# Reading the interface of a minibinder against a Xylariales protein

The starting design is a 72-residue, three-helix minibinder that rests its first and third helices against a putative CND01770-like protein from Xylariales. None of these binders was made or tested, so all structures and binding outcomes are computed predictions.

Target sequence: MLSTPHKPTEIISGRITDYAVPTCRDGAGNIRCTALFPVKNATCYTIRWRTEGVLTHTTAEVRSAVQGRLLYYRDTNGDWTPDAHRLVYLDFMPKVPGTGNSTVAYRVTTCE

Starting binder: SSEVERIWRGYYLKIRKLVKRNDLDAIERTVKIGYREIMKHKDQLSPYRVLVYEVFYEEVLEYVREKRREQQ

Predicted structure:
């Protein structure tokens, strides 16, 4: 097999540093924090992330781009099936306020 | 980032601030102006970015309509 034809489709991936800074929570326009992506009603999305650096725990939040309303929340990687077509963004919340540099590497795909 | 991406971020951030102030007329004016300006560059945009801007535009207008109904 020269390809992975059953591999989920990537929607967005990236890295966020300094995610404890409050402006990243409203930061869909902030280049360092921006993780905006559109979602379709009834399509399954897998959200995976890991924290690099001092902090080992974060929670992932998916929020409405227009209002910032919480749509999805998990402590570990997981799947989400939205209830509407909308633009959303990712926000990663450390369980302990940041000490030292921490990076979240994330990837959103369709489900397998 | 392209010039279009800088234009988008300016309008997006402005919309988010106006939503917090609940200034519905300003929200509507700003998103219409911003969407028009961005779409002048449509030939420079990936289908993905076009979709992002369309979904945002539609969602903001629906938000304004719903909020206006709530204030009646």
């Amino acid at each position: 097999m020269l390809s992975t034809p059953h591999k989920p489709t990537e929607i967005i991936s990236g890295r966020i540093t300094d995610y404890a800074v409050p402006t990243c929570r409203d930061g869909a326009g902030n280049i360092r924090c921006t993780a905006l992506f559109p979602v379709k009603n009834a399509t399954c999305y897998t959200i995976r992330w890991r924290t690099e650096g001092v902090l080992t725990h974060t929670t992932a939040e998916v929020r409405s781009a227009v209002q910032g309303r919480l749509l999805y929340y998990r402590d570990t990687n997981g799947d989400w099936t939205p209830d509407a077509h909308r633009l959303v963004y990712l926000d990663f919340m450390p369980k302990v306020p940041g000490t030292g540099n921490s990076t979240v590497a994330y990837r959103v795909t369709t489900c397998e | 980032s392209s010039e279009v991406e800088r234009i988008w971020r300016g309008y997006y951030l402005k919309i988010r601030k106006l939503v917090k102030r609940n200034d519905l007329d300003a929200i509507e004016r700003t998103v219409k102006i911003g969407y028009r300006e961005i779409m002048k560059h449509k030939d420079q945009l990936s289908p993905y970015r076009v979709l992002v801007y369309e979904v945002f535009y539609e969602e903001v207008l629906e938000y304004v309509r719903e909020k206006r109904r709530e204030q009646q």

The site consists mostly of loops. On binder helix 1, W8 touches target L36, Y12 lies against target A65 and hydrogen-bonds to its backbone, and R16 meets target V66.

On helix 3, F56, E59, V60 and Y63 also surround target V66, with Y63 reaching target Q67. Binder V52, V55 and F56 cover the target's strand residue L87, whose backbone forms a hydrogen bond with binder E59. Binder Y48 and L51 sit against target P38, and Y48 bonds to the backbone of target L36.

Every edit is to the binder, and each variant is built on, and compared with, the best design so far.

## Variant 1

Q: Can you tell me whether V19A+Y63F improves or worsens binding?

A: It is predicted to worsen it greatly. Binder V19 grazed target V66, and Y63 lay against target V66 and Q67. With a shorter side chain and one hydroxyl fewer, the binder has no reliable placement, and either edit could be responsible. The starting design stays.

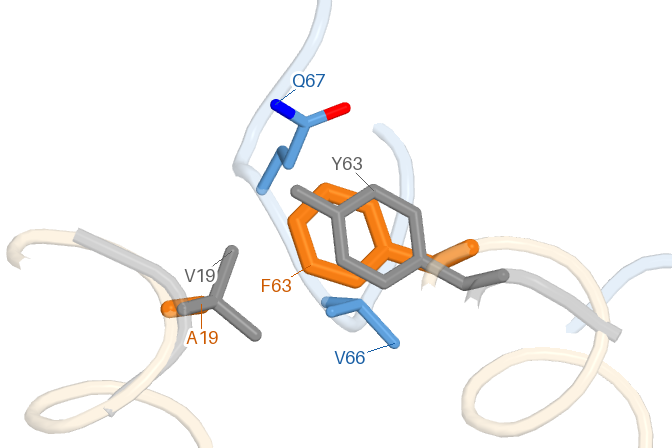
Y63F and V19A, with old side chains in gray, new ones in orange, and target V66 and Q67 in blue. Here and below, any dashes link polar atoms that lie close in one sampled model; the text counts only contacts that most of the models share.

## Variant 2

Q: Does L13H+R16M+E59Q leave binding intact?

A: No, predicted binding is badly impaired. Binder L13 had no consistent partner, but R16 and E59 both touched target V66, and E59 bonded to the backbone of target L87. No convincing complex forms, perhaps because two interface charges disappear. The edits are dropped.

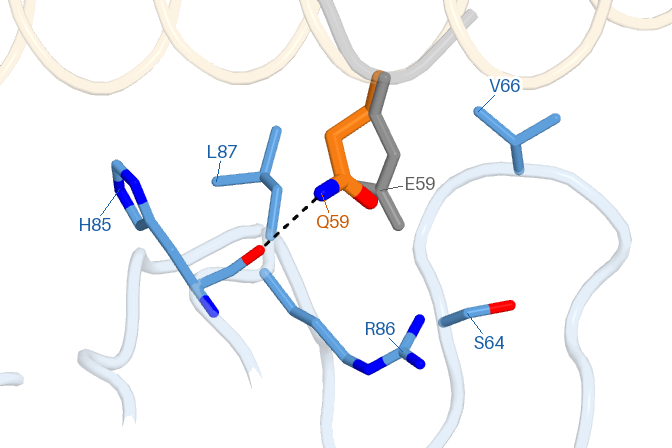
E59Q beside target V66, R86 and L87.

## Variant 3

Q: How's binding affected by Y48H+L51F?

A: Negatively, in the prediction. Both original residues leaned on target P38, and Y48 bonded to the backbone of target L36. The new arrangement is too uncertain to show what either replacement ring does, and the starting design remains.

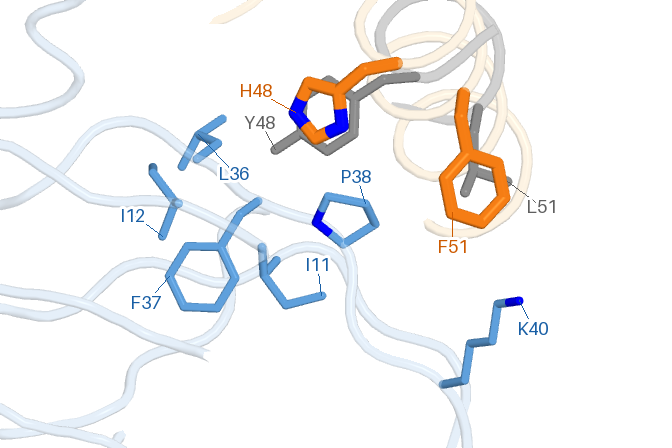
Y48H and L51F near target L36, F37 and P38.

## Variant 4

Q: Does E59D+Y63H improve or worsen binding?

A: It improves predicted binding. The shorter D59 still touches target V66 and R86 and bonds to the backbone of target L87. H63 keeps tyrosine's contacts with target V66 and Q67 and adds a hydrogen bond to Q67. A compact polar ring plausibly suits that glutamine, though neither edit is tested alone. Both carry forward.

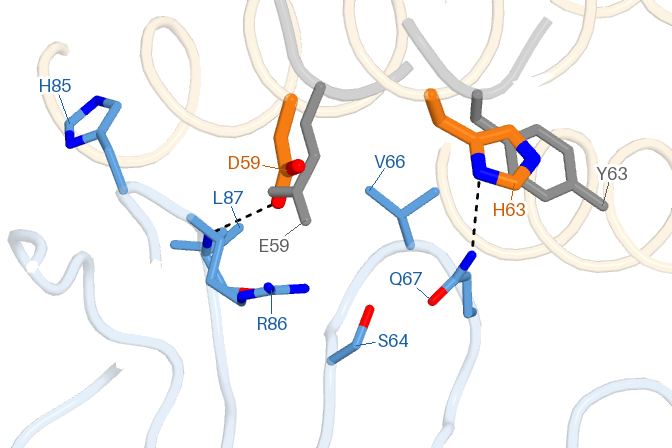
E59D and Y63H with target V66, Q67, R86 and L87.

## Variant 5

Q: Does L13N+V52P+V60A leave binding intact?

A: No, modelled binding falls sharply. Position 13 still lacks a partner and A60 still meets target V66, but P52 only brushes target P38 and L87, where valine sat against L87. Binder Y48 loses target P38, and D59 loses its backbone hydrogen bond. Proline may distort helix 3. Nothing is kept.

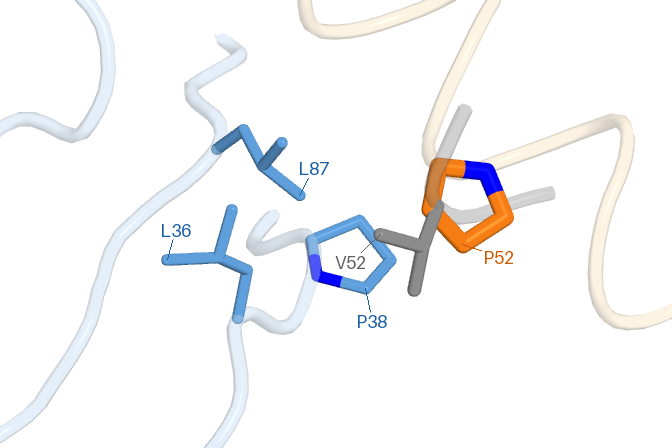
V52P near target L36, P38 and L87.

## Variant 6

Q: How's binding affected by L51G+F56K?

A: Very negatively, as computed. L51 covered target P38, and F56 nestled among target A65, V66 and L87. The variant finds no dependable fit and is dropped. Removing one nonpolar side chain and charging another probably suits this greasy patch poorly.

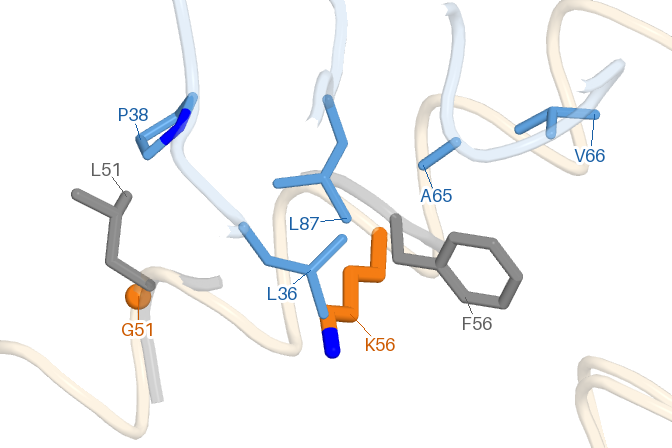
F56K and L51G, overlaid on the earlier pose, with target P38, A65, V66 and L87.

## Variant 7

Q: Can you tell me whether W8L+L51F helps or hurts binding?

A: It is expected to hurt considerably. W8 only skims target L36 in the best design so far, while L51 rests on target P38. Those modest contacts do not readily explain why the variant has no clear docking position. Both edits are discarded.

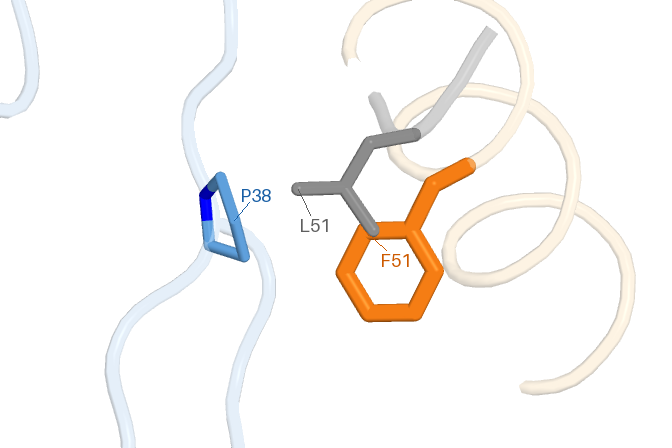
L51F beside target P38.

## Variant 8

Q: Does R16Y+K17I+F56I leave binding intact?

A: No, it severely impairs predicted binding. K17 had no regular contact, but R16 bonded to the backbone of target V66, and F56 spanned target A65, V66 and L87. Losing arginine's bond or phenylalanine's broad face could explain the unsettled complex. None carries forward.

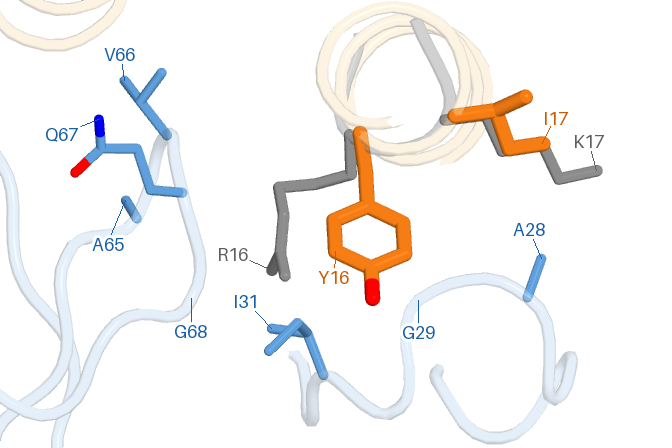
R16Y and K17I, overlaid on the earlier pose, near target A65, V66 and Q67.

## Variant 9

Q: How's binding affected by L13V+E58P+H63Q?

A: Very negatively, by prediction. L13 had no lasting contact, E58 grazed target H85, and H63 bonded to target Q67. Proline may disrupt helix 3, or glutamine may substitute poorly for the ring, but no trustworthy structure emerges to decide. The variant is set aside.

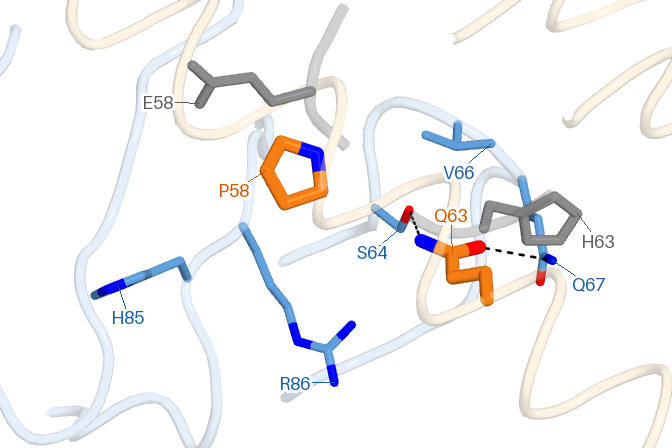
H63Q and E58P with target V66, Q67, H85 and R86.

## Variant 10

Q: Does L13Y+L51F+V60Y improve or worsen binding?

A: It greatly worsens computed binding. L51 met target P38 and V60 met target V66, while L13 had no steady partner. Three larger aromatic residues may crowd the interface, although their placement is unresolved. The edits are dropped.

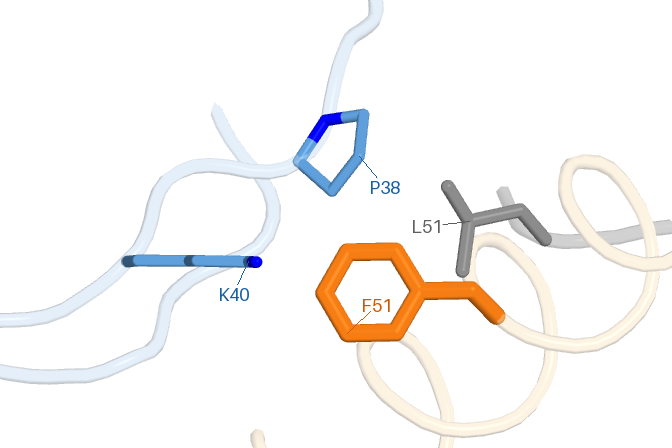
L51F near target P38 and K40.

## Variant 11

Q: Does L13P+D59L+V60Q leave binding intact?

A: No, binding is predicted to suffer heavily. Leucine's side chain cannot reproduce D59's hydrogen bond to target L87, glutamine puts a polar group where V60 touched target V66, and proline may strain helix 1. No credible bound arrangement appears, and nothing is retained.

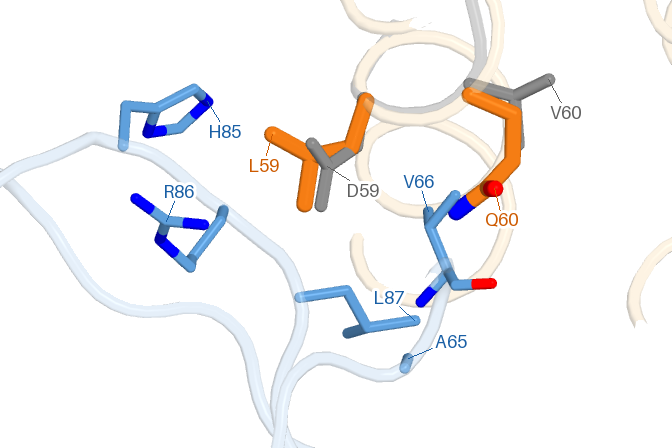
D59L and V60Q, overlaid on the earlier pose, with target V66, R86 and L87.

## Variant 12

Q: How's binding affected by R16I+L51Y+V60W?

A: Very negatively, in the model. Isoleucine lacks the polar tip with which R16 could bond to target V66, and large rings replace the side chains against target P38 and V66. Either effect might explain why the binder fails to settle. The variant is discarded.

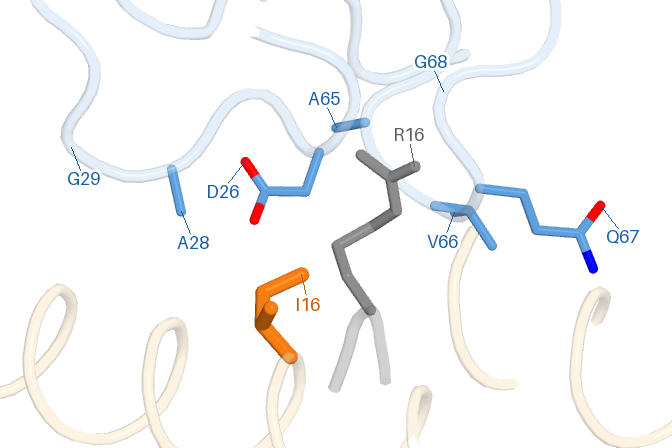
R16I near target D26, V66 and Q67.

## Variant 13

Q: Can you tell me whether K17M+D59V improves or worsens binding?

A: It worsens predicted binding by a wide margin, leaving no well-defined complex. K17 had no stable target contact, so suspicion falls on losing D59, an acid beside the positive target R86 that also bonded to target L87. Neither edit is kept.

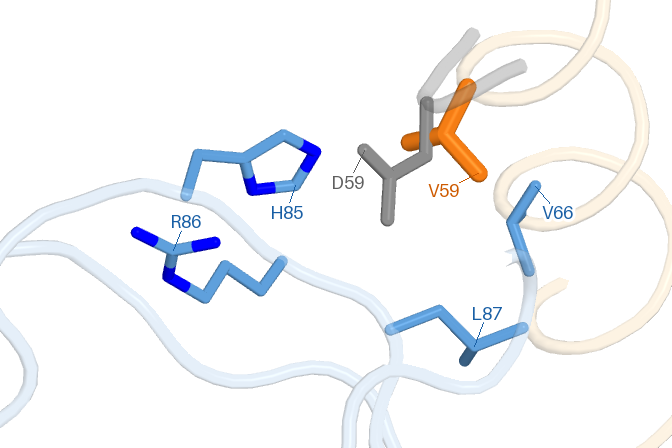
D59V beside target V66, R86 and L87.

## Variant 14

Q: Does Y12W+Y48S leave binding intact?

A: Yes, and it is predicted to improve it. Y12 touched target I31 and A65; W12 covers target L36, A65 and Y89 and preserves the hydrogen bond to the A65 backbone. S48 gives up tyrosine's contacts with target L36 and P38. Tryptophan's larger ring, still able to donate a hydrogen bond, may outweigh that loss. Both edits carry forward.

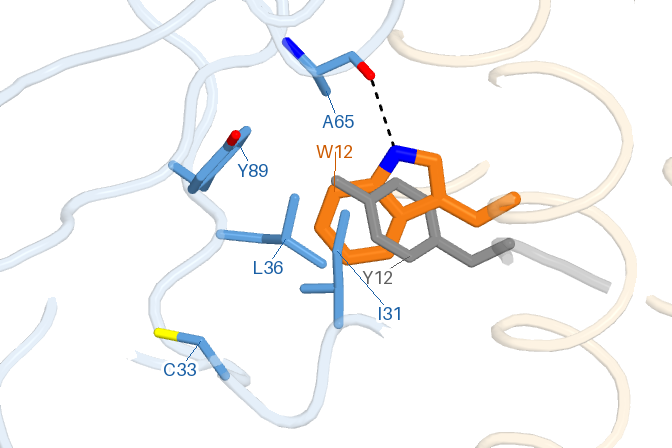
Y12W among target I31, L36, A65 and Y89.

## Variant 15

Q: How's binding affected by L51G+V60K?

A: Very negatively, as modelled. Glycine removes the side chain against target P38, and lysine brings a charge to where valine met the nonpolar target V66. Either could account for the lack of a reliable fit. Both are dropped.

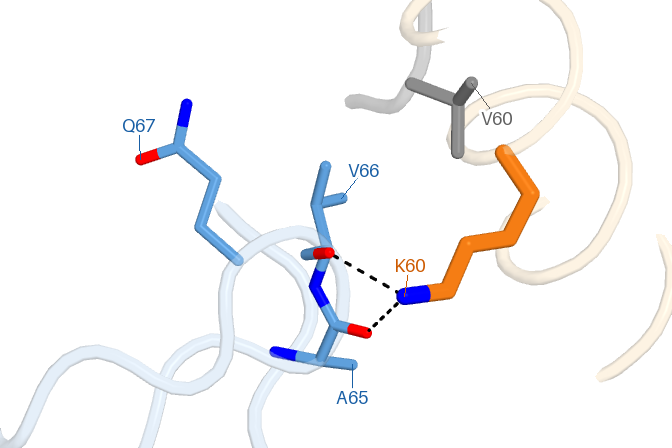
V60K near target A65, V66 and Q67.

## Variant 16

Q: Does R16H+L51R+V60I improve or worsen binding?

A: It is computed to worsen it greatly. R16 lay along target V66 and Q67, L51 on target P38, and V60 on V66. The new contacts are uncertain, but histidine may lack reach and arginine may suit the proline surface poorly. The best design so far stands.

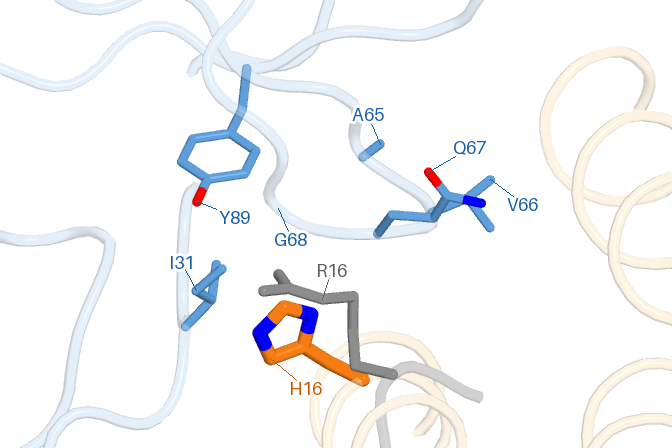
R16H with target V66, Q67 and Y89.

## Variant 17

Q: Does R9H+V55F leave binding intact?

A: Yes, predicted binding is essentially untouched. R9 brushed target I31 and T34, whereas H9 rests on target R32. F55 keeps valine's contacts with target P38, R86 and L87 and adds target H85, while binder V19 loses target Q67. Gains and losses may cancel, and the edits are not adopted.

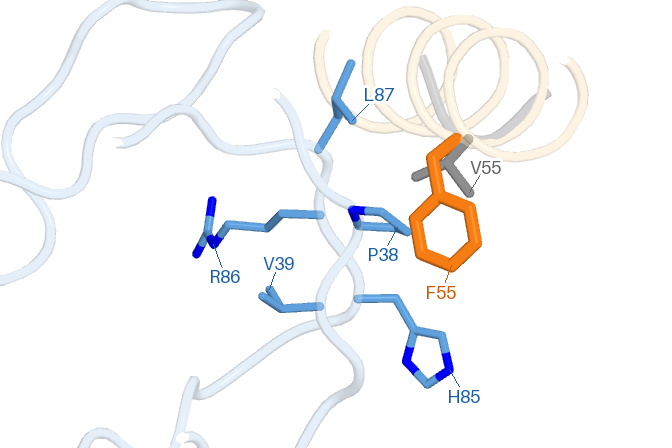
V55F beside target P38, H85, R86 and L87.

## Variant 18

Q: How's binding affected by R16F+V19M?

A: Very negatively, the prediction says. Position 16 shifts from target V66 and Q67 to target I31, Q67 and G68, while position 19 moves from Q67 to V66. Binder F56 loses target A65, and D59 slips off target R86, suggesting that the new contacts unseat helix 3. Neither edit stays.

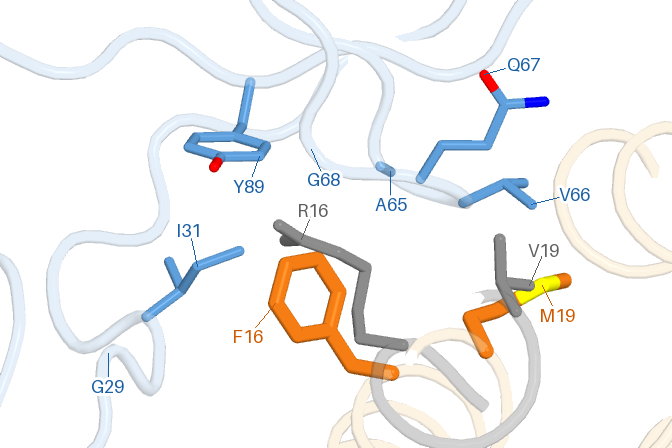
R16F and V19M near target I31, V66, Q67 and G68.

## Variant 19

Q: Can you tell me whether G34A+V55I+V60T improves or worsens binding?

A: It improves predicted binding, and all three edits are kept. Position 34 has no consistent target contact either way, though alanine may stabilize helix 2. I55 holds target R86 and L87 but releases target P38, and T60 only grazes target V66, which valine sat against.

Elsewhere, binder R16 gains a hydrogen bond to target Y89, binder R49 gains one to the backbone of target L36, and F56 reaches L36 too. Packing is lost between W12 and target A65, L51 and target P38, and D59 and target R86. The binder seems to resettle, and no single edit can take the credit.

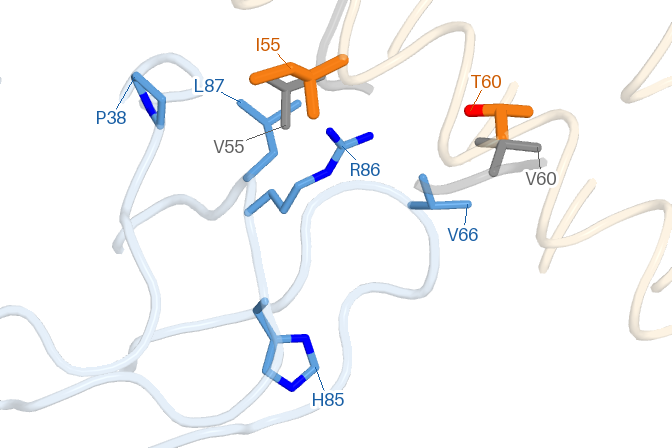
V55I and V60T with target P38, V66, R86 and L87.

## What this target wants

Variant 19 is the overall best, with predicted binding far better than the start. It carries Y12W+G34A+Y48S+V55I+E59D+V60T+Y63H.

Final binder: SSEVERIWRGYWLKIRKLVKRNDLDAIERTVKIAYREIMKHKDQLSPSRVLVYEIFYEDTLEHVREKRREQQ

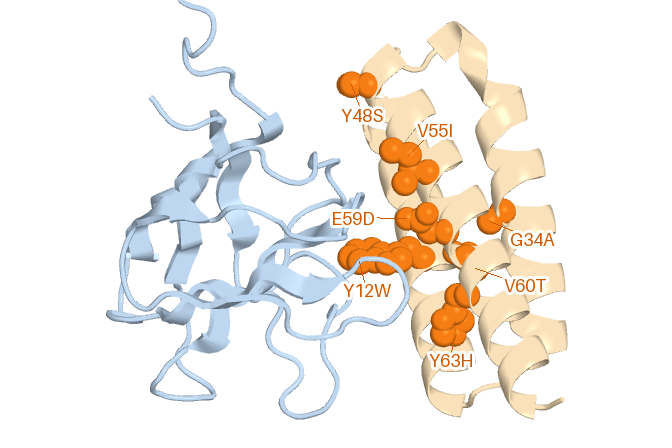
The whole final complex, with the target pale blue, the binder pale orange, and side chains that differ from the start as orange spheres.

The final interface is modelled with confidence, but edits always came in groups, so lessons about single positions are inferences.

The predictions favor a nonpolar center built on two aromatic rings. Binder W12 covers target C24, C33, L36 and Y89 and bonds to the backbone of target A65, while F56 spans target L36, A65, V66 and L87. The branched binder residues V52 and I55 also cover L87, with L13 meeting target C24 and V19 meeting target Q67.

Around that center, they favor polar partners: arginine at 16 for target Y89, arginine at 49 for the backbone of target L36, and histidine at 63 for target Q67. Binder E58 and D59 form salt bridges with target R86, as binder K20 does with target D26.

The predictions argue against prolines within the helices, replacing R16 or F56, removing the acid at 59, and large or charged residues at 60, where valine and threonine are accepted. Every variant replacing L51 also fares worse, although its contact is absent from the final interface. Positions 48 and 55 appear to allow more freedom.